# Reshaping a minibinder against an oyster fatty acid-binding protein-like target

The surface covered by this 67-residue minibinder ran from the helices of its target, a fatty acid-binding protein-like molecule from Ostreidae, across nearby loops to strands bearing both greasy and charged side chains.

Target sequence: MAAFVGTWEDTGERENFEEFAKAMGQTPETTEMFRKVRNTLRYTVDGDTWTMCLTSSAQPGKEKVYTYRIGQEMKDTALDGKEIKNVITKVSENEMREEMKVKTDDSWTDYKLTRKVDGDTMTTTVSAFGQTMITKQRRK

Starting binder: GYSLRKLTKEEFDDLIKEAAKVAASEDYDQELFVEIFDVIAYNAPKYLSPTVLFVFFGSLSEFLLNN

Modelled complex:
């Protein structure tokens, strides 16, 4: 999965963004606000340990660091105290899948994200509630 | 300007509308958007669902910011 290593900038391209946001119960105003947010992803690996550093155009100077091992489930707590389970798996040398489960009340809601690299382009899909949104990133 | 403080739901919704107007502007003012967005993000865990926080504030790592 060495193709993922590097820095990736959001191109701003969006497929099905409004329908995906609507399926999640978001207002048109919230959807419009997020249309301008651009995230940058920086992947590094050391042995079996991956690190993704996330930055956002909406929060300059802030960095979020996520460390994981491929195929190893992680447990965490959401900002509102709800339980999260997450696992990132290898589909191929150029494709990964992230499955996140969030406990809401007494049930689990599944979110599926895939990232696929083709040269200097990454395509990210996000699926939940019967909708799929697509975003694109470019290698910097 | 905008100060980081806890908002009521009405104040939060009004601020979202303001950010949306800035985002939709042809003369996009990123510095203003960032200033508004900081207050929205400070209040987001109270008013936005975990799904919104995960998808729109970033990938999974949004849920790890406060750890």
């Amino acid at each position: 999965m060495a193709a993922f290593v590097g820095t990736w900038e959001d191109t701003g391209e969006r497929e099905n963004f409004e329908e995906f946001a609507k399926a999640m119960g978001q207002t048109p105003e919230t959807t419009e606000m997020f249309r301008k947010v651009r995230n940058t992803l920086r992947y590094t690996v050391d042995g079996d340990t991956w690190t993704m550093c996330l930055t956002s155009s909406a929060q300059p100077g802030k960095e979020k660091v996520y460390t994981y091992r491929i195929g190893q489930e992680m447990k965490d707590t959401a900002l509102d105290g709800k339980e999260i389970k997450n696992v990132i798996t290898k589909v191929s040398e150029n494709e990964m899948r992230e499955e996140m489960k969030v406990k809401t009340d007494d049930s689990w809601t599944d979110y599926k994200l895939t990232r696929k690299v083709d040269g200097d382009t990454m395509t990210t899909t996000v699926s939940a509630f019967g909708q799929t949104m697509i975003t694109k990133q470019r290698r910097k | 300007g905008y100060s980081l403080r806890k908002l009521t739901k009405e104040e939060f919704d009004d601020l979202i509308k303001e950010a949306a107007k800035v985002a939709a502007s042809e003369d996009y003012d990123q510095e203003l958007f960032v200033e508004i967005f900081d207050v929205i993000a400070y209040n987001a865990p109270k008013y936005l669902s975990p799904t919104v926080l995960f998808v729109f504030f970033g990938s999974l790592s949004e849920f790890l910011l406060n750890n």

Every structure and outcome here was predicted by computation, and none was tested at the bench. Each trial made replacements in the template, the best binder so far.

## Trial 1: A23E and E62D

Binder Ala23 rested on target Lys36, and binder Glu62 formed a salt bridge with target Lys64. In silico, the pair lowered predicted affinity.

Glu23 added target Met33 and backbone hydrogen bonds with Lys36, while the shorter Asp62 switched to target Arg115. These contacts did not explain the loss.

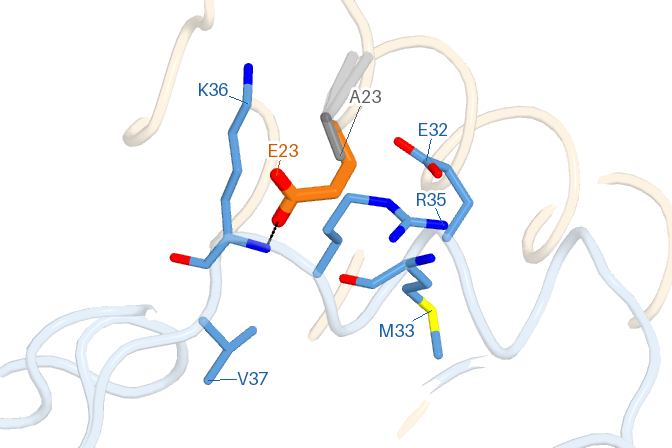
A23E (old side chain gray, new orange) beside target Met33 and Lys36 (blue). These views use one predicted model apiece and draw its polar contacts as dashes; only those that persist from model to model count as bonds in the text.

## Trial 2: D38L, F54W and F63L

Binder Asp38 grazed target Gln59 and Lys62, while Phe54 and Phe63 lay against target Met100 and Ala78, respectively. The complex was predicted to be far looser than with the template.

No reliable pose emerged. Tryptophan may have crowded the strands, but no replacement could be singled out.

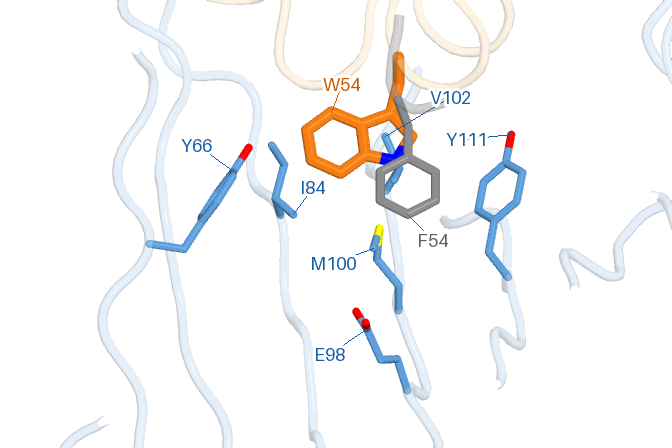
F54W with target Glu98, Met100 and Tyr111.

## Trial 3: A23Y, D38M and F63W

Binder Ala23 and Phe63 touched target Lys36 and Ala78, and Asp38 skimmed target Gln59 and Lys62. The computed verdict was a far worse binder.

The variant could not be placed with confidence, so crowding by the larger rings remained a guess.

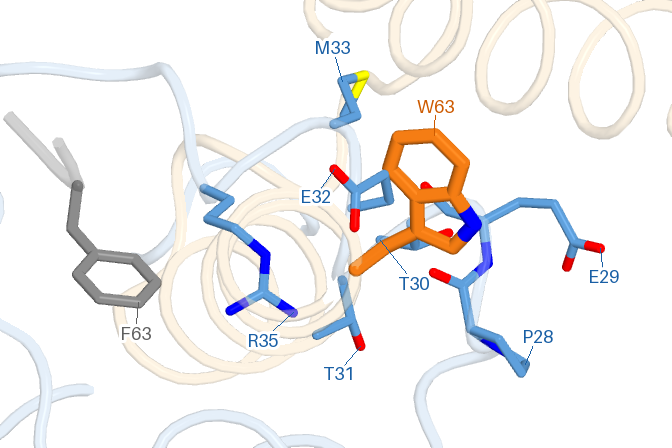
F63W, laid onto the template's pose, with target Glu29, Glu32 and Met33.

## Trial 4: A19K and D38G

Binder Ala19 sat against target Met33, with Asp38 at the interface's fringe. Upon these replacements, the complex was expected to form far less readily.

There was no dependable structure to inspect. Lysine may have put charge against a greasy partner, or glycine may have weakened the binder's second helix.

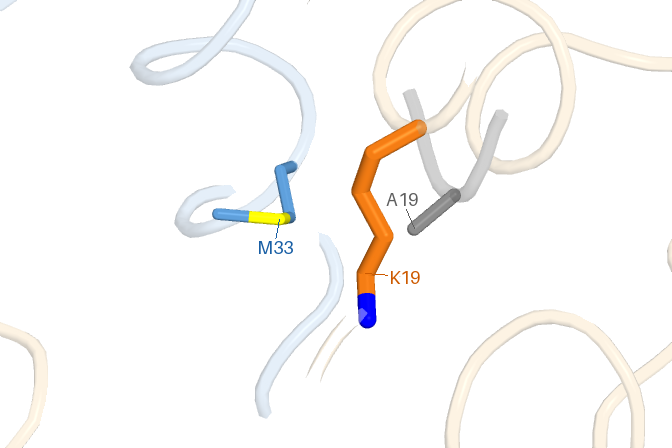
A19K beside target Met33.

## Trial 5: I16V

In the binder's first helix, Ile16 contacted target Glu29, Thr30 and Met33. In short, predicted binding was about the same.

Valine, one carbon smaller, lost Thr30 but kept the others, and binder Phe33 gained target Ala58. The extra carbon seemed dispensable, although the template kept isoleucine.

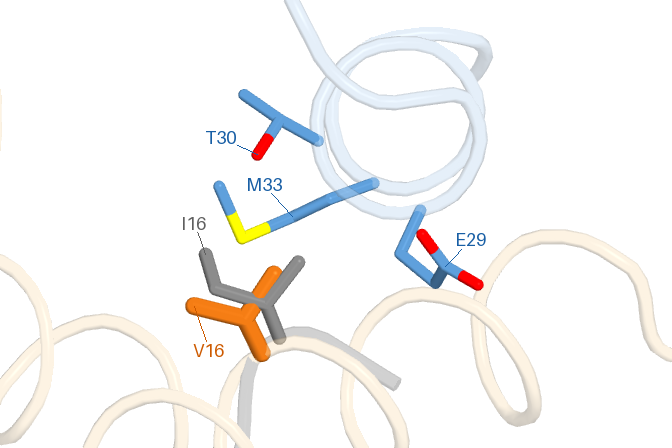
I16V with target Glu29, Thr30 and Met33.

## Trial 6: I16V, P50Y and F56Y

I16V returned with replacements in the binder's third helix, where Pro50 brushed target Asp80 and Val102, and Phe56 met target Phe17 and Phe34. In silico, predicted affinity hardly changed, and the template stayed.

The pose shifted. Val16 retained only target Glu29, Tyr50 grazed Phe34, and Tyr56 reached target Val126 and Met133, its backbone hydrogen-bonding to Asn39. New contacts perhaps offset those lost.

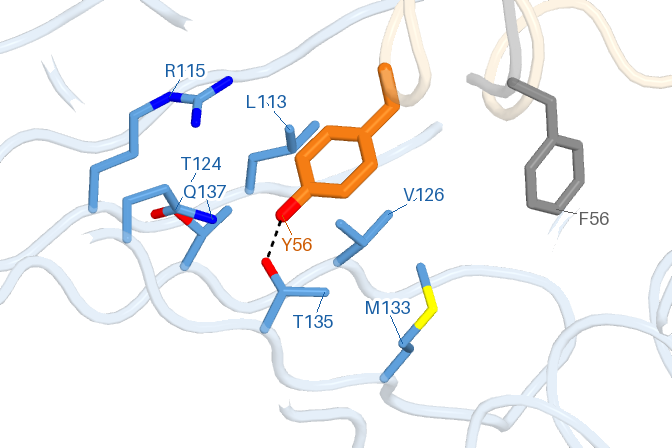
F56Y with target Val126 and Met133, the old binder laid onto the new pose.

## Trial 7: P50S and L60K

Binder Pro50 scarcely reached target Asp80 and Val102, while loop residue Leu60 lay among target Tyr66, Asn86, Glu98 and Met100. The modelled complex was tighter, and this variant became the template.

Ser50 hydrogen-bonded to Asp80. Lys60 kept Tyr66 and Met100 and formed a salt bridge with Glu98. Both replacements gave an acidic group a polar partner, a plausible benefit, though their contributions were not separated.

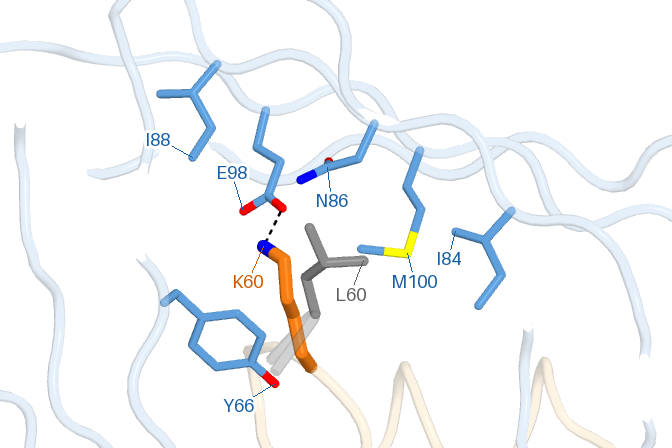
L60K with target Tyr66, Glu98 and Met100.

## Trial 8: T51Q

Thr51, in the template's third helix, leaned on target Met24. The prediction read as a better binder, and T51Q was carried forward.

Gln51 lay against target Tyr111 instead. Its longer side chain probably reached that aromatic ring more comfortably, and glutamine also generally suits helices better than threonine.

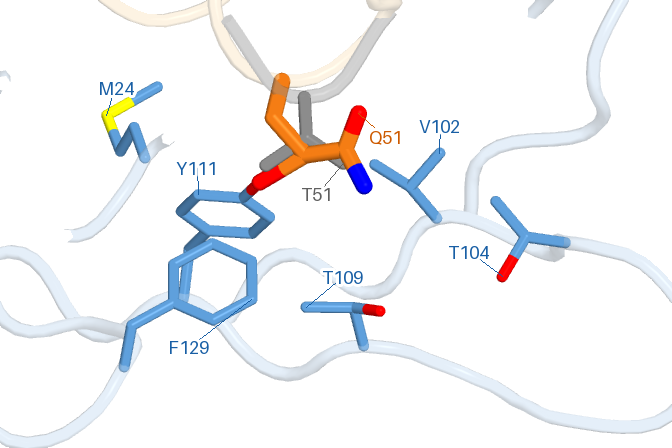
T51Q with target Met24, Val102 and Tyr111.

## Trial 9: L48M, E62F and F63A

In the binder's loops, Leu48 only skimmed target Gln26, Phe34 and Asp80, Glu62 now just grazed target Lys64, and Phe63 lacked a consistent partner. Upon replacement, the complex was predicted to form more readily, so all three entered the template.

Met48 settled against target Phe34 and Phe62 against target Ala78, while Ala63 remained unengaged. Trading marginal contacts for hydrophobic packing may have outweighed losses elsewhere, such as binder Phe37 leaving Phe34.

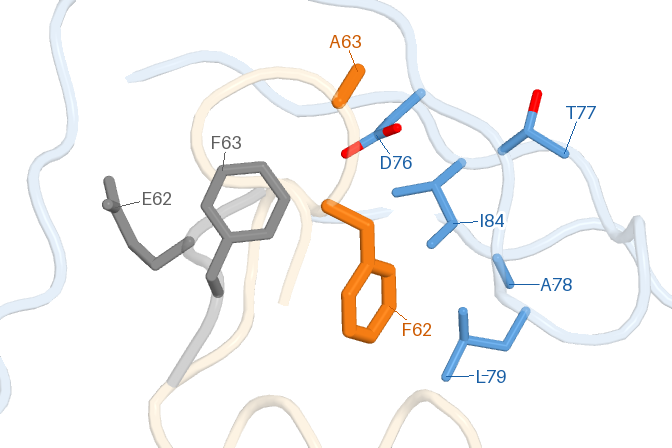
E62F and F63A with target Asp76, Ala78 and Leu79, the old binder laid onto the new pose.

## Trial 10: V34A and K60L

Binder Val34 touched target Ala58 and Pro60, while Lys60 engaged target Tyr66 and Glu98. The short version was far worse predicted binding.

Ala34 kept both partners, but Leu60 held none, and binder Phe57 lost its backbone hydrogen bond to target Lys64. Removing the Glu98 salt bridge was a likely cause, though V34A may have contributed.

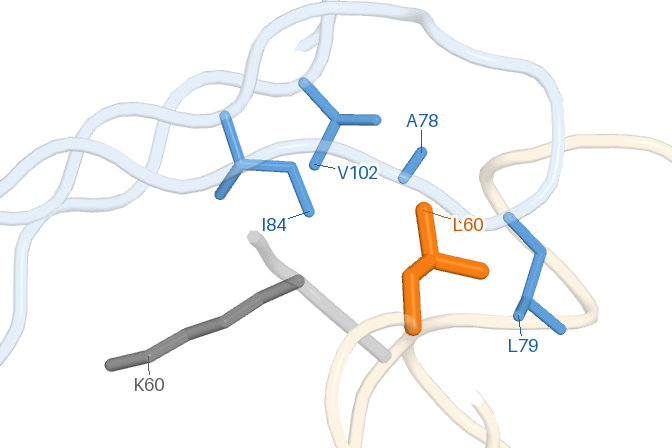
K60L with target Ala78, Ile84 and Val102, the old binder laid onto the new pose.

## Trial 11: S50I and V52I

Binder Ser50 now rested on target Val102, and Val52 on target Gln26. In silico, the two isoleucines reduced expected affinity.

Ile50 added target Ala78 and Ile84, and Ile52 kept Gln26, but binder Phe57 lost its hydrogen bond. The added bulk may have nudged the third helix out of its preferred fit.

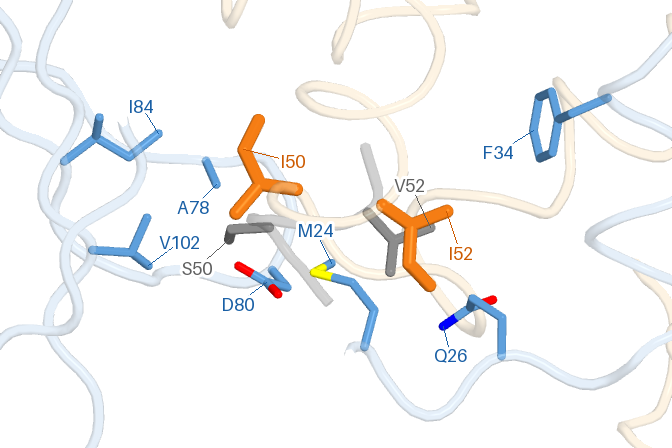
S50I and V52I with target Gln26, Ala78, Ile84 and Val102.

## Trial 12: F57A

Binder Phe57 pressed its ring against target Phe34 and bonded through its backbone to target Lys64. The complex bearing alanine was computed to be looser.

The binder moved, and Ala57 lost both interactions, merely brushing target Asn39. The ring had probably helped position the backbone for its hydrogen bond.

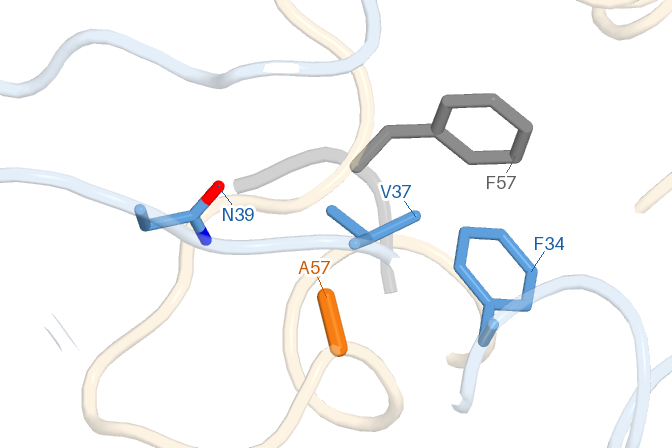
F57A with target Phe34, Val37 and Asn39, the old binder laid onto the new pose.

## Trial 13: K60M and L64I

Binder Lys60 lay on target Tyr66 and paired with Glu98, whereas binder Leu64 had no stable contact. In silico, these replacements were expected to lower affinity.

In an altered pose, Met60 met target Met133 and Ile64 met target Leu79. Methionine offers much of lysine's reach without its charge, again suggesting that the salt bridge mattered.

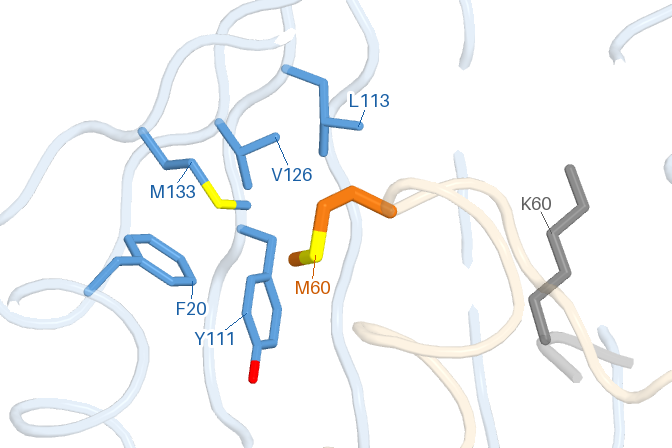
K60M with target Val126 and Met133, the old binder laid onto the new pose.

## Trial 14: V55L and A63L

Binder Val55 nestled among target Phe20, Met24 and Tyr111, while Ala63 had no regular partner. The predicted complex was far looser than with the template.

Leu55 kept only Tyr111. Leu63 reached target Phe34, which binder Met48 lost. Leucine perhaps fitted poorly in valine's niche, although the rearrangement around Phe34 could also have hurt.

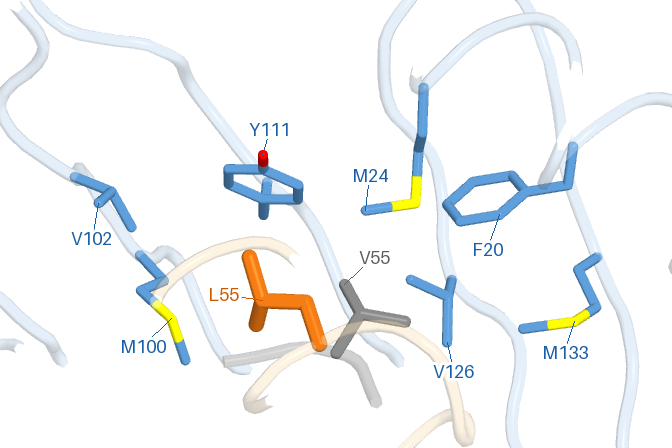
V55L with target Phe20, Met24 and Tyr111.

## Trial 15: D38N, S50G and S59D

Binder Asp38 by now formed a salt bridge with target Lys62. Ser50 touched target Val102, and Ser59 grazed target Lys64 and Tyr66. The computed assessment was a far worse binder.

The pose changed, and neutral Asn38 lost the bridge. The Gly50 backbone bonded to target Asp80, while Asp59 made only glancing contacts. Lost charge pairing and a floppier helix were both plausible causes.

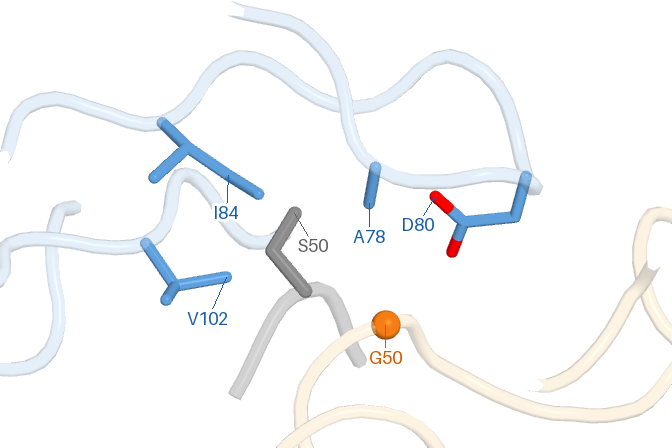
S50G with target Asp80 and Val102.

## Trial 16: Y28F

Tyr28, in the loop after the binder's first helix, lay against target Lys36. Upon removal of its hydroxyl, the modelled complex formed less readily.

Phe28 still touched Lys36, but the binder shifted and its Pro45 left target Leu79. The local contacts did not reveal why the hydroxyl mattered.

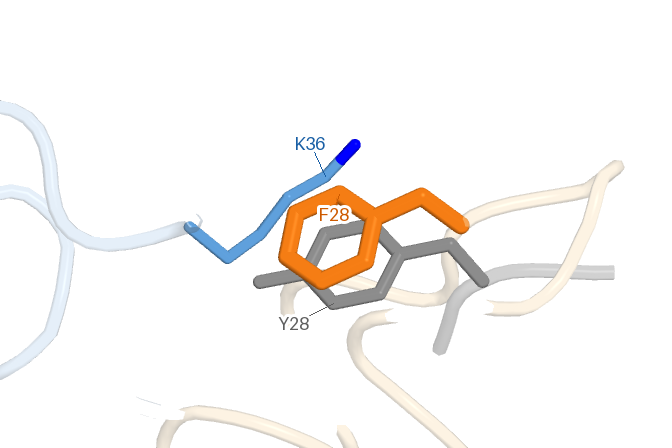
Y28F beside target Lys36.

## Trial 17: A20R and V34R

Binder Ala20 sat against target Glu29 and Glu32, and Val34 against target Ala58 and Pro60. In brief, predicted binding was far worse.

No trustworthy pose was found. Despite the nearby glutamates, arginine may have been too large for one or both sites.

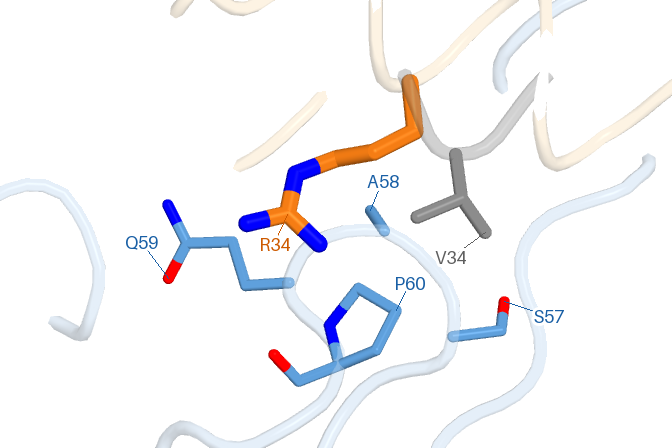
V34R with target Ala58, Gln59 and Pro60.

## Trial 18: I40W and L64T

Ile40, in the binder's second helix, contacted target Met33, while Leu64 lacked a lasting partner. In silico, the pair weakened predicted affinity.

Trp40 added target Phe34, and the Thr64 backbone bonded to target Lys64. However, the pose moved and binder Met48 lost Phe34, suggesting that the large ring displaced existing packing.

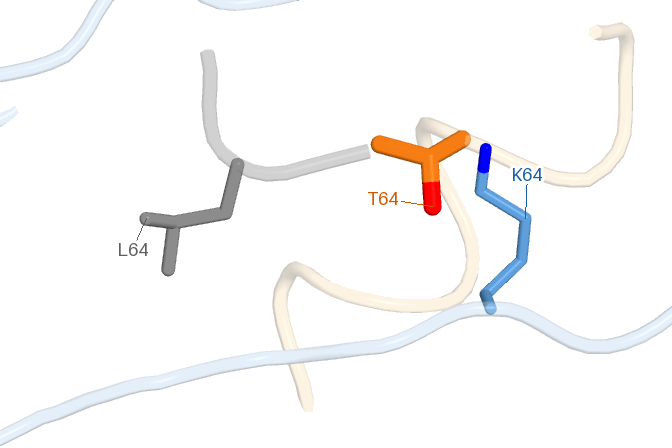
L64T with target Lys64, the old binder laid onto the new pose.

## The final design and what the predictions favored

The best design carried L48M, P50S, T51Q, L60K, E62F and F63A from trials 7 to 9, and was predicted to bind far better than the start, with a confidently modelled interface.

Final binder: GYSLRKLTKEEFDDLIKEAAKVAASEDYDQELFVEIFDVIAYNAPKYMSSQVLFVFFGSKSFALLNN

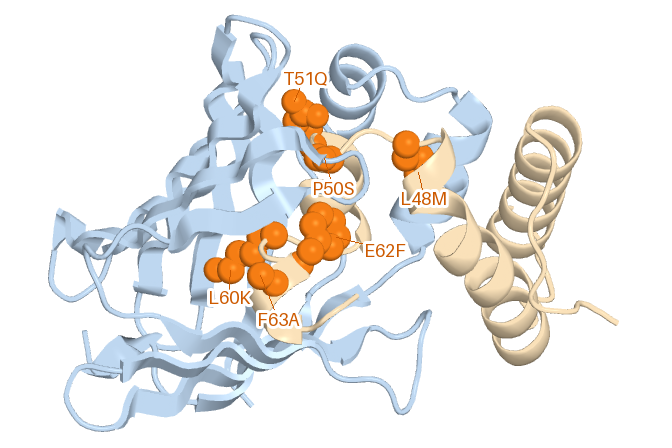
The final complex, with the target pale blue, the binder pale orange and its changed side chains as orange spheres.

The predictions favored a hydrophobic core. Binder Phe33, Phe37 and Ile40 covered target Met33. Binder Met48, Phe56 and Phe57 gathered around target Phe34, compact Val55 fitted against target Phe20 and Met24, and Phe62 covered target Ala78.

They also favored well-placed polar side chains on the binder: Lys60 opposite target Glu98, Asp38 opposite target Lys62, Gln51 beside target Tyr111, and a small serine at position 50. Single replacements directly supported Gln51, Phe57 and Tyr28, while the other preferences were inferred from contacts or combined replacements.

The binder changes to avoid, by these predictions, were removing the Lys60 charge, the Phe57 ring or the Tyr28 hydroxyl. Every variant lacking Asp38 also fared far worse, and those with more bulk at positions 19, 20, 23, 34, 40, 54 or 55 lost ground, though always alongside other replacements.